Side-chain choices for a minibinder against Deinococcus 5-formyltetrahydrofolate cyclo-ligase

How does a small helical protein fit a surface that mixes positive charge, aromatic rings and exposed backbone? This site on Deinococcus 5-formyltetrahydrofolate cyclo-ligase poses that problem, with arginines set among loops bearing phenylalanine, proline and glycine.

Target sequence: MLPLPASTAPKPAWRAWARELRAGLPDRSAEVSAHLAAFLRERGARRVLAYRALPGEPDVSALADAFELLTSRARFRPTPHLTLHPWHTATEVSRFGALQPPADAPRVGLEMVDAVLLPALAFDRRGVRLGYGGGFYDRLLPGFTGLTVGVVGEALVVDKLPSEAHDLRVAFLATETGVRRVQP

Starting binder, 67 residues: RTLTDRELDDLFQRIFASAFHAGIPEDPDAVRERSRAIVRRELTGVVSEAEQERAFQEFMRIMEELR

A model of the two together, with the target as the first chain:
Amino acid sequence: MLPLPASTAPKPAWRAWARELRAGLPDRSAEVSAHLAAFLRERGARRVLAYRALPGEPDVSALADAFELLTSRARFRPTPHLTLHPWHTATEVSRFGALQPPADAPRVGLEMVDAVLLPALAFDRRGVRLGYGGGFYDRLLPGFTGLTVGVVGEALVVDKLPSEAHDLRVAFLATETGVRRVQP
Amino acid sequence: RTLTDRELDDLFQRIFASAFHAGIPEDPDAVRERSRAIVRRELTGVVSEAEQERAFQEFMRIMEELR
């Protein structure tokens, strides 16, 4: 069992820990997707921003069978931000093999989105996200009023992560064990 | 010649997707080295070395904004 970093450890130590732990976890994408589908259906969500899974992230692409999925593309000019696009427009293969929308793919505004699924290296029980760096979701989500769901393997949900006072928190966590509301 | 905004955005997307998709290294020299290597690879024979340097510096400015 890989020991947790010290509670005072900085984010890079937590990222290293999470990457190592994640590399050894079994693929539970089917269970995670089934729980997400049930949760999203219960909440009446139709239009869902999802992510194209990196190695070790739960693959939620099966949700496209039941929901209007969207995907994102990182933009860099004039400043870093995400643009949102219909899921099927992710037809370009990046250098790492991940699908992404072309630069000119049709855009969808965040105001049309019912739920956002967020990948991470880890989450804590309060919904604090340990991301890869870059802050793209932190730039996207201020003002978003729909459902926010962090998606991660259960072993990567920890008691408490380092956080800043104004860090965004997701409202729900989805793992292979189910979807649950975060703690206060 | 100078790169258009579209050419710059496409280049920056390729650098980010190629070197940083799975995370941005904490070491700023690693970010710089990887970024410069890709700029050189993509732009040699396309634009002058001066224009390559301008593109590289703009990307580094954007990476600082992401911190």

All structures and binding outcomes here are computed predictions, not measurements. Each step makes changes to the reference, the best design so far, and is compared with it. Changes carry forward only when a variant becomes the reference.

Step 1. Binder Q13, in helix 1, lies against target R73 and F76 and hydrogen-bonds to Q100. Can you tell whether Q13V improves predicted affinity?

Result: No, predicted affinity is steady. Valine keeps only the target F76 contact, and binder L66 also reaches that ring. The glutamine's hydrogen bond appears dispensable.

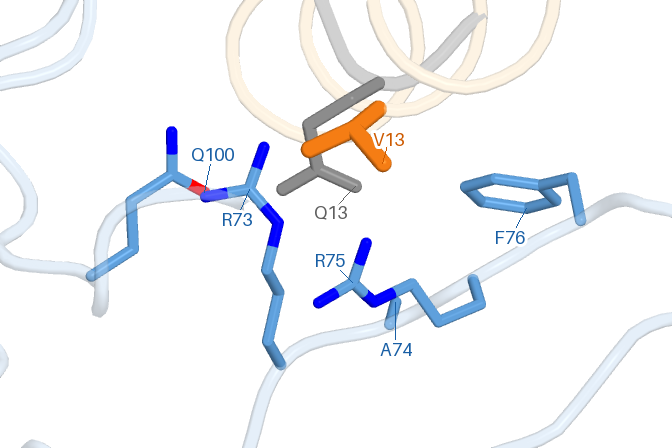
Q13V with target R73, F76 and Q100, showing the old side chain in gray, the new in orange and target residues in blue. In every panel, a dashed line is a polar contact in that particular model; only those that persist from model to model count as bonds in the text.

Step 2. Binder F16, in helix 1, touches target F76 and F136. Is predicted binding diminished in the F16L variant?

Result: No, it is predicted to be undiminished. Leucine keeps target F76 but loses F136. New contacts elsewhere, including binder A17 against target R95, may compensate.

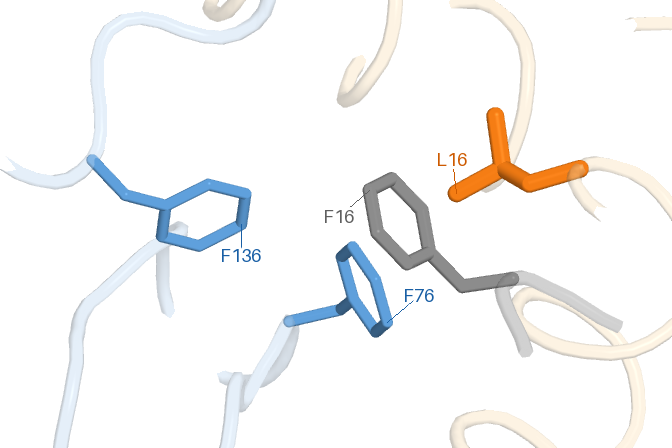
F16L beside target F76 and F136.

Step 3. Q13Y and F16I together replace the binder's neighbours of target R73, F76, Q100 and F136. Is the pair predicted to be affinity-enhancing, affinity-reducing or affinity-neutral?

Result: Affinity-neutral in the model. Tyrosine meets target S94, isoleucine keeps F76, and binder D10 gains a salt bridge to target R73. Both positions seem tolerant.

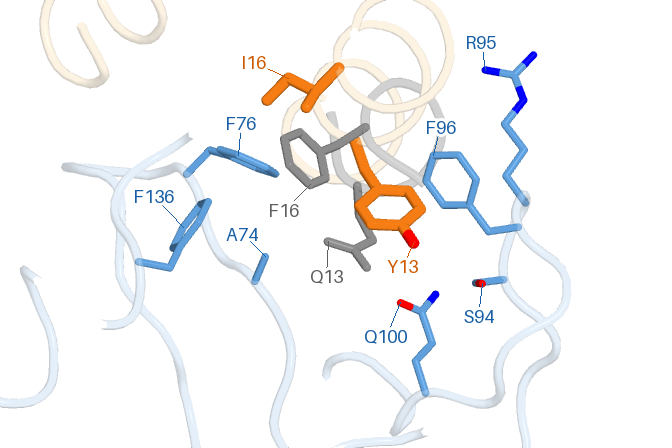
Q13Y and F16I with target F76, S94, Q100 and F136.

Step 4. Binder D9, in helix 1, hydrogen-bonds to the backbone of target F76 and R77, while binder E58, in helix 3, salt-bridges to that arginine. Does D9R with E58L improve predicted affinity?

Result: No, predicted affinity drops sharply. The binder cannot be placed reliably, so its new contacts are unknown. Removing acids and adding positive charge beside target R77 is a plausible cause, though neither change is tested alone.

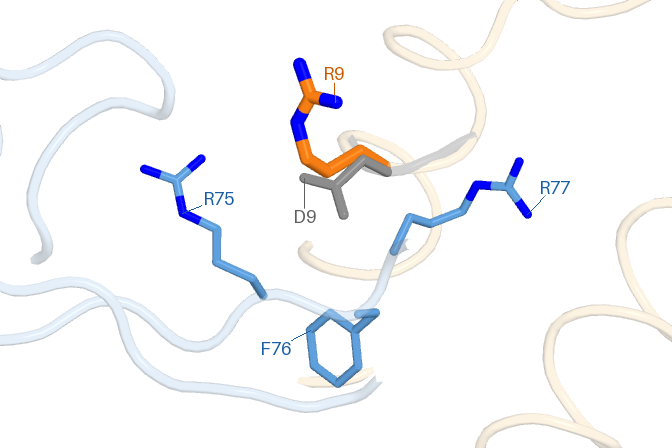
D9R, overlaid on the reference pose, with target R75, F76 and R77.

Step 5. Binder F20, in helix 1, has no consistent contact with the target. Does F20M diminish modelled binding?

Result: No, modelled binding holds. Methionine reaches target F96 and Y132, while binder A22 loses its backbone hydrogen bond to target R19, perhaps an even trade.

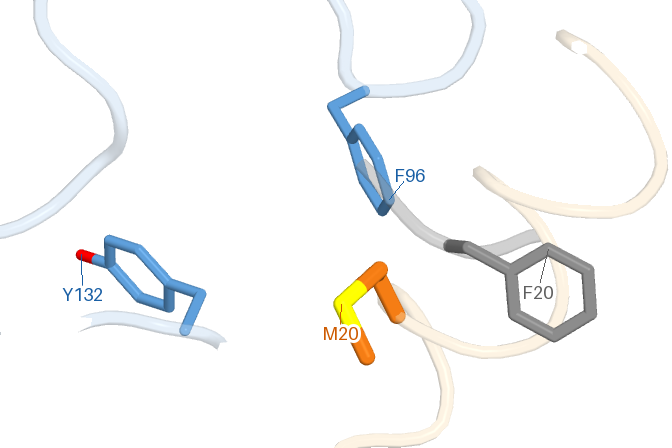
F20M near target F96 and Y132.

Step 6. Binder P25, in the loop after helix 1, has no settled partner on the target. How would you categorise P25L: enhancing, reducing or neutral for predicted affinity?

Result: Strongly affinity-enhancing in the prediction, and this variant becomes the reference. Leucine rests on target G133, binder Q13 and F16 gain contact with target F96, and binder F16 also reaches target G134, although the binder A22 hydrogen bond is lost. Glycine leaves backbone open for a nonpolar side chain to cover, and removing proline may also let the loop settle.

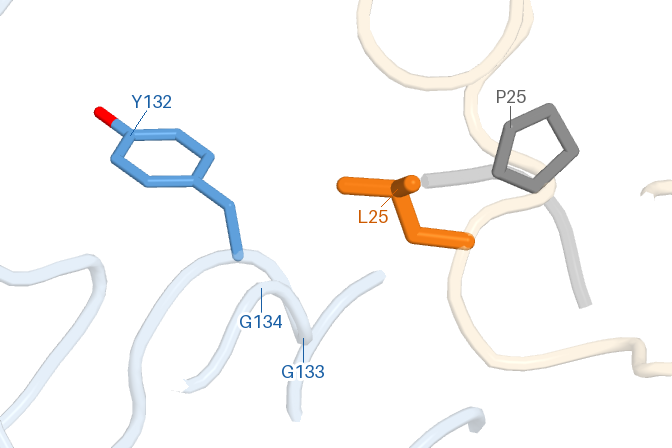
P25L beside target Y132, G133 and G134.

Step 7. Binder F16 now sits among target F76, F96, G134 and F136. Would you expect F16Y to improve affinity?

Result: No, computed affinity is steady. Tyrosine keeps the same partners, suggesting that there is room for its hydroxyl but little use for it.

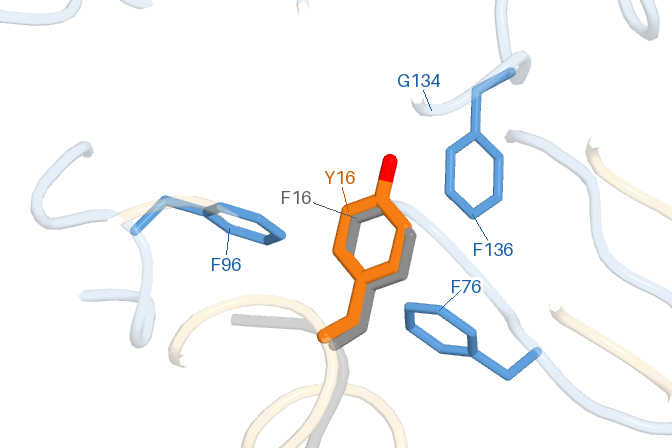
F16Y among target F76, F96, G134 and F136.

Step 8. Binder F12, in helix 1, lies against target F76 and R77, and binder E58 pairs with that arginine. Is predicted binding diminished by F12M with E58Y?

Result: Yes, predicted binding is diminished. Methionine touches only target F76, while tyrosine hydrogen-bonds to target R77 and the backbone of F76 and P78. These bonds apparently cannot repay the combined loss of the salt bridge, the original ring and binder D9's bond to the target R77 backbone.

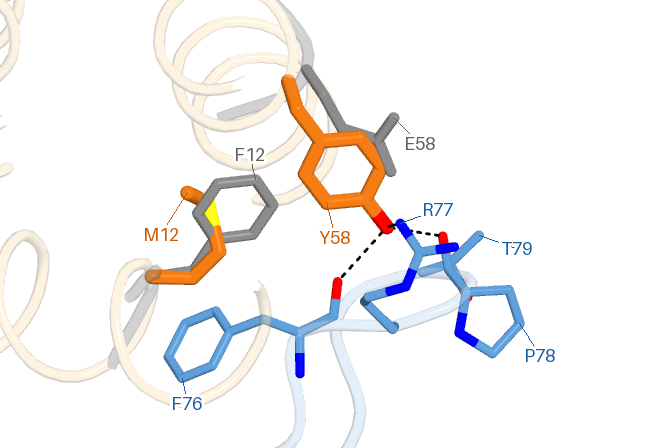
F12M and E58Y with target F76, R77, P78 and T79.

Step 9. Binder F20 now touches target L54, F96 and Y132. Binder L66, in helix 3, covers target P80, G134, G135 and F136. Is F20L with L66V enhancing, reducing or neutral for modelled affinity?

Result: Affinity-reducing, as modelled. Leucine loses target L54, and valine loses G135 and F136. Binder E65 also loses a salt bridge to target R139. The smaller side chains probably fill the interface less well, though their separate effects are unknown.

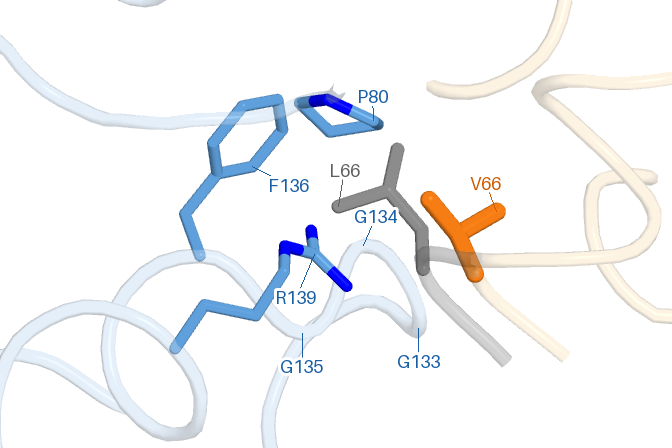
L66V with target P80, G134, G135 and F136.

Step 10. Binder E65, in helix 3, touches target P80 and holds target R139 by a salt bridge and a backbone hydrogen bond. Can you say whether E65Y improves predicted affinity?

Result: No, predicted affinity drops. Tyrosine keeps the backbone bond and lies against target T79, P80 and R139, but the salt bridge is gone. Charge seems more useful here than added surface.

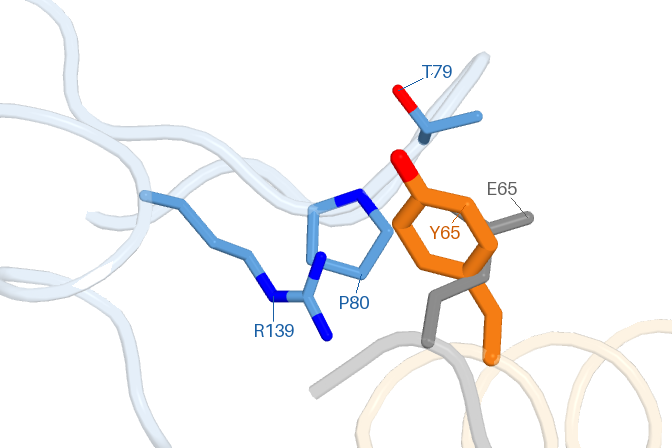
E65Y beside target T79, P80 and R139.

Step 11. In helix 1, binder D9 bonds to the backbone of target F76 and R77, and binder R14 lies against the like-charged target R95. Is computed binding diminished by D9E with R14L?

Result: No, computed binding is enhanced, and both changes join P25L in the reference. Glutamate keeps the backbone bonds and packs along target R75, F76 and R77, while leucine still touches R95. Longer reach, relief of charge repulsion, or both may explain the gain.

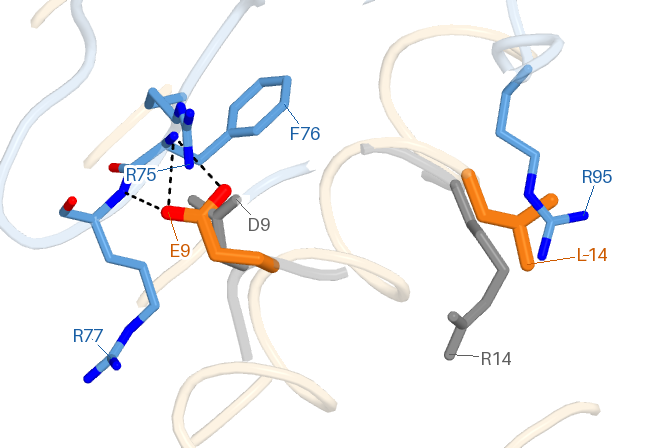
D9E and R14L with target R75, F76, R77 and R95.

Step 12. Binder Q13 now touches target F76, R95 and F96, and hydrogen-bonds to Q100 and the R95 backbone. Which prediction fits Q13E: affinity-enhancing, affinity-reducing or affinity-neutral?

Result: The prediction is affinity-neutral. Glutamate gains a salt bridge to target R73 but gives up F96 and the R95 backbone bond, so the effects may cancel.

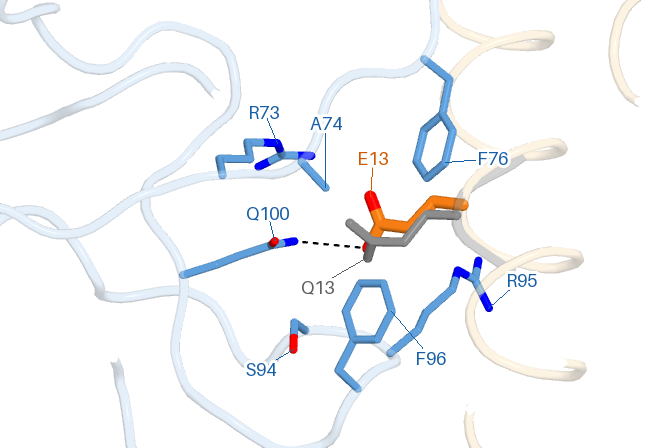
Q13E among target R73, F76, R95, F96 and Q100.

Step 13. Binder F20 rests on target L54, F96 and Y132. Does F20Y improve modelled affinity?

Result: No, modelled affinity is steady. Tyrosine keeps these neighbours, and its backbone hydrogen-bonds to target R19. The shared ring probably does much the same job.

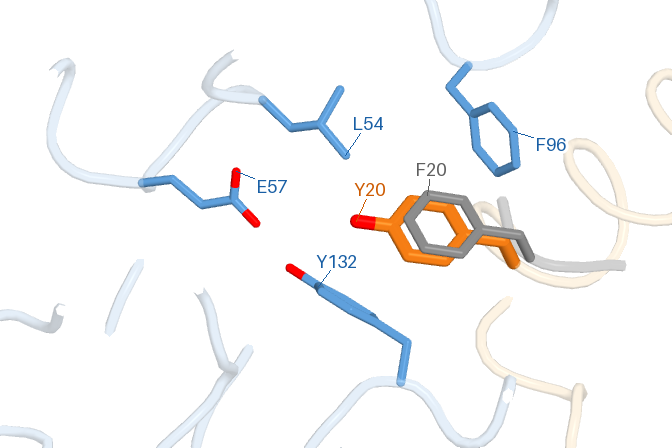
F20Y with target L54, E57, F96 and Y132.

Step 14. In helix 1, binder L8 touches target R77, and binder F12 touches target F76 and R77. Is predicted binding diminished in the variant carrying L8E and F12E?

Result: Yes, it is predicted to be diminished. Both glutamates form salt bridges to target R77, but binder E9 loses its bond to that residue's backbone and some packing. Crowding acids into a formerly nonpolar patch may cost more than the bridges return.

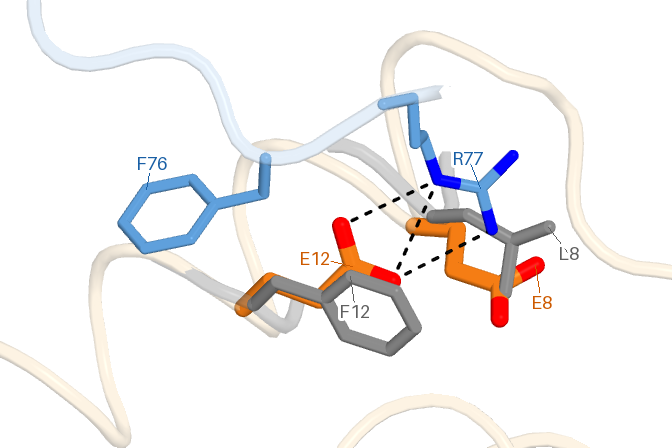
L8E and F12E beside target F76 and R77.

Step 15. Binder F20 meets target L54, F96 and Y132, while binder loop residue E26 touches target G133 and salt-bridges to R15. Is F20M with E26D enhancing, reducing or neutral for computed affinity?

Result: Computed to be affinity-neutral. Methionine loses target L54 but gains a backbone hydrogen bond to R19, and aspartate keeps only the salt bridge. Binder L25 also reaches target Y132, possibly offsetting the lost packing.

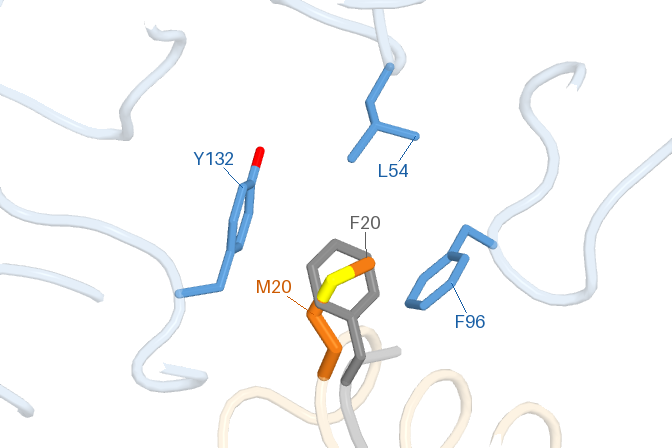
F20M with target L54, F96 and Y132.

Step 16. Binder F12 covers target F76 and R77, and binder E58 pairs with the arginine. Can you tell whether F12Y with E58D improves predicted affinity?

Result: No, predicted affinity stays level. Tyrosine keeps both partners and aspartate keeps the salt bridge. Unlike step 8, this pair preserves the ring and the charge in place, which likely explains the tolerance.

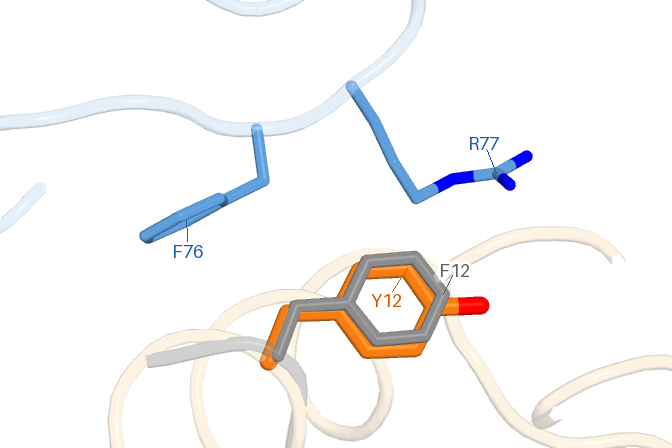
F12Y against target F76 and R77.

Step 17. Binder L14 lies against target R95. Is modelled binding diminished in the L14Q variant?

Result: No, modelled binding is undiminished. Glutamine keeps the contact, and binder D10 gains a salt bridge to target R95. This suggests that the gain in step 11 does not require leucine itself.

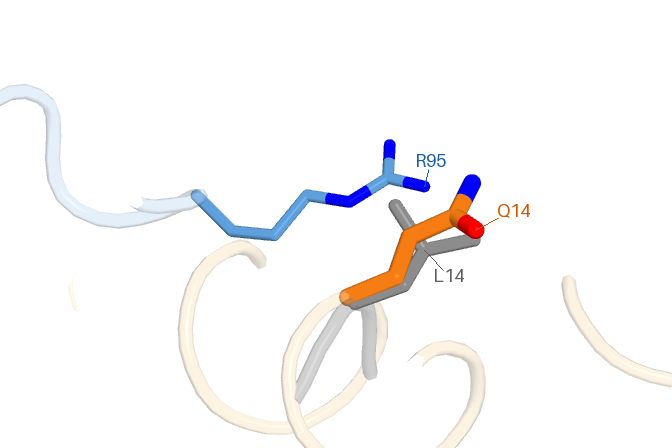
L14Q beside target R95.

Step 18. Binder E9 runs along target R75, F76 and R77, and binder L66 touches target P80, G135 and F136. How would you categorise E9D with L66W: enhancing, reducing or neutral for predicted affinity?

Result: Predicted to be affinity-reducing. Aspartate keeps the backbone bonds but loses the packing. Tryptophan adds contacts with target G134 and R139, yet binder R61 and I62 lose theirs with target P78 and F76, respectively. The shorter acid, displacement by the bulky ring, or both may be responsible.

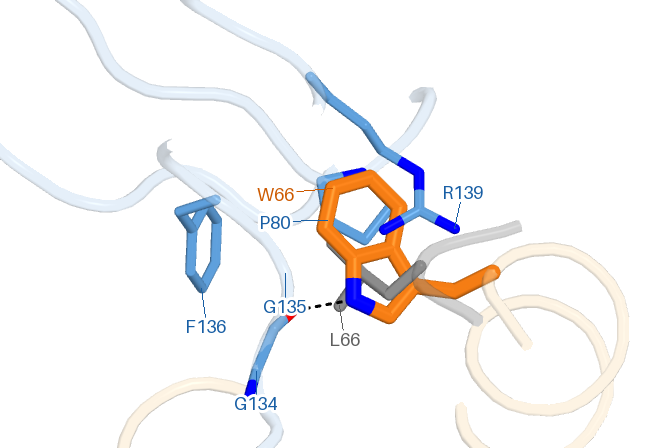
L66W with target P80, G134, G135, F136 and R139.

The best design overall comes from step 11. It carries D9E, R14L and P25L, and is predicted to bind far better than the start.

Final sequence: RTLTDRELEDLFQLIFASAFHAGILEDPDAVRERSRAIVRRELTGVVSEAEQERAFQEFMRIMEELR

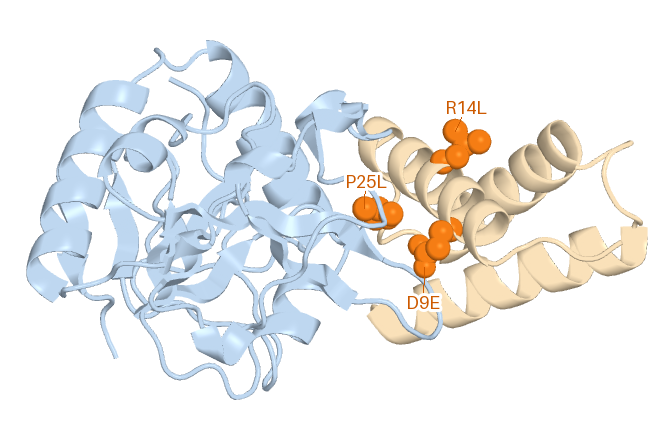
The final complex, with the target pale blue, the binder pale orange and the side chains that differ from the start as orange spheres.

What does this target want from a binder? Around target F76 and R77, the predictions favor mixed chemistry: glutamate at binder position 9 to bond with the backbone, an acid at 58 for the salt bridge, and packing from leucine at 8 and an aromatic ring at 12. That evidence comes from paired changes. The clearest single changes favor leucine at binder position 25, over target G133, and glutamate at binder position 65, facing target R139.

The predictions also fit an uncharged residue at binder position 14, beside target R95, and leucine at binder position 66. Binder position 13 is permissive, 16 accepts several hydrophobic side chains, and 20 accepts an aromatic ring or methionine. The predictions argue against stripping the acids from around target R77, replacing its nonpolar partners with still more acids, or trading a salt bridge for bulk. Shrinking or enlarging binder L66 also calls for caution, since both pairs of changes that do so lower predicted affinity.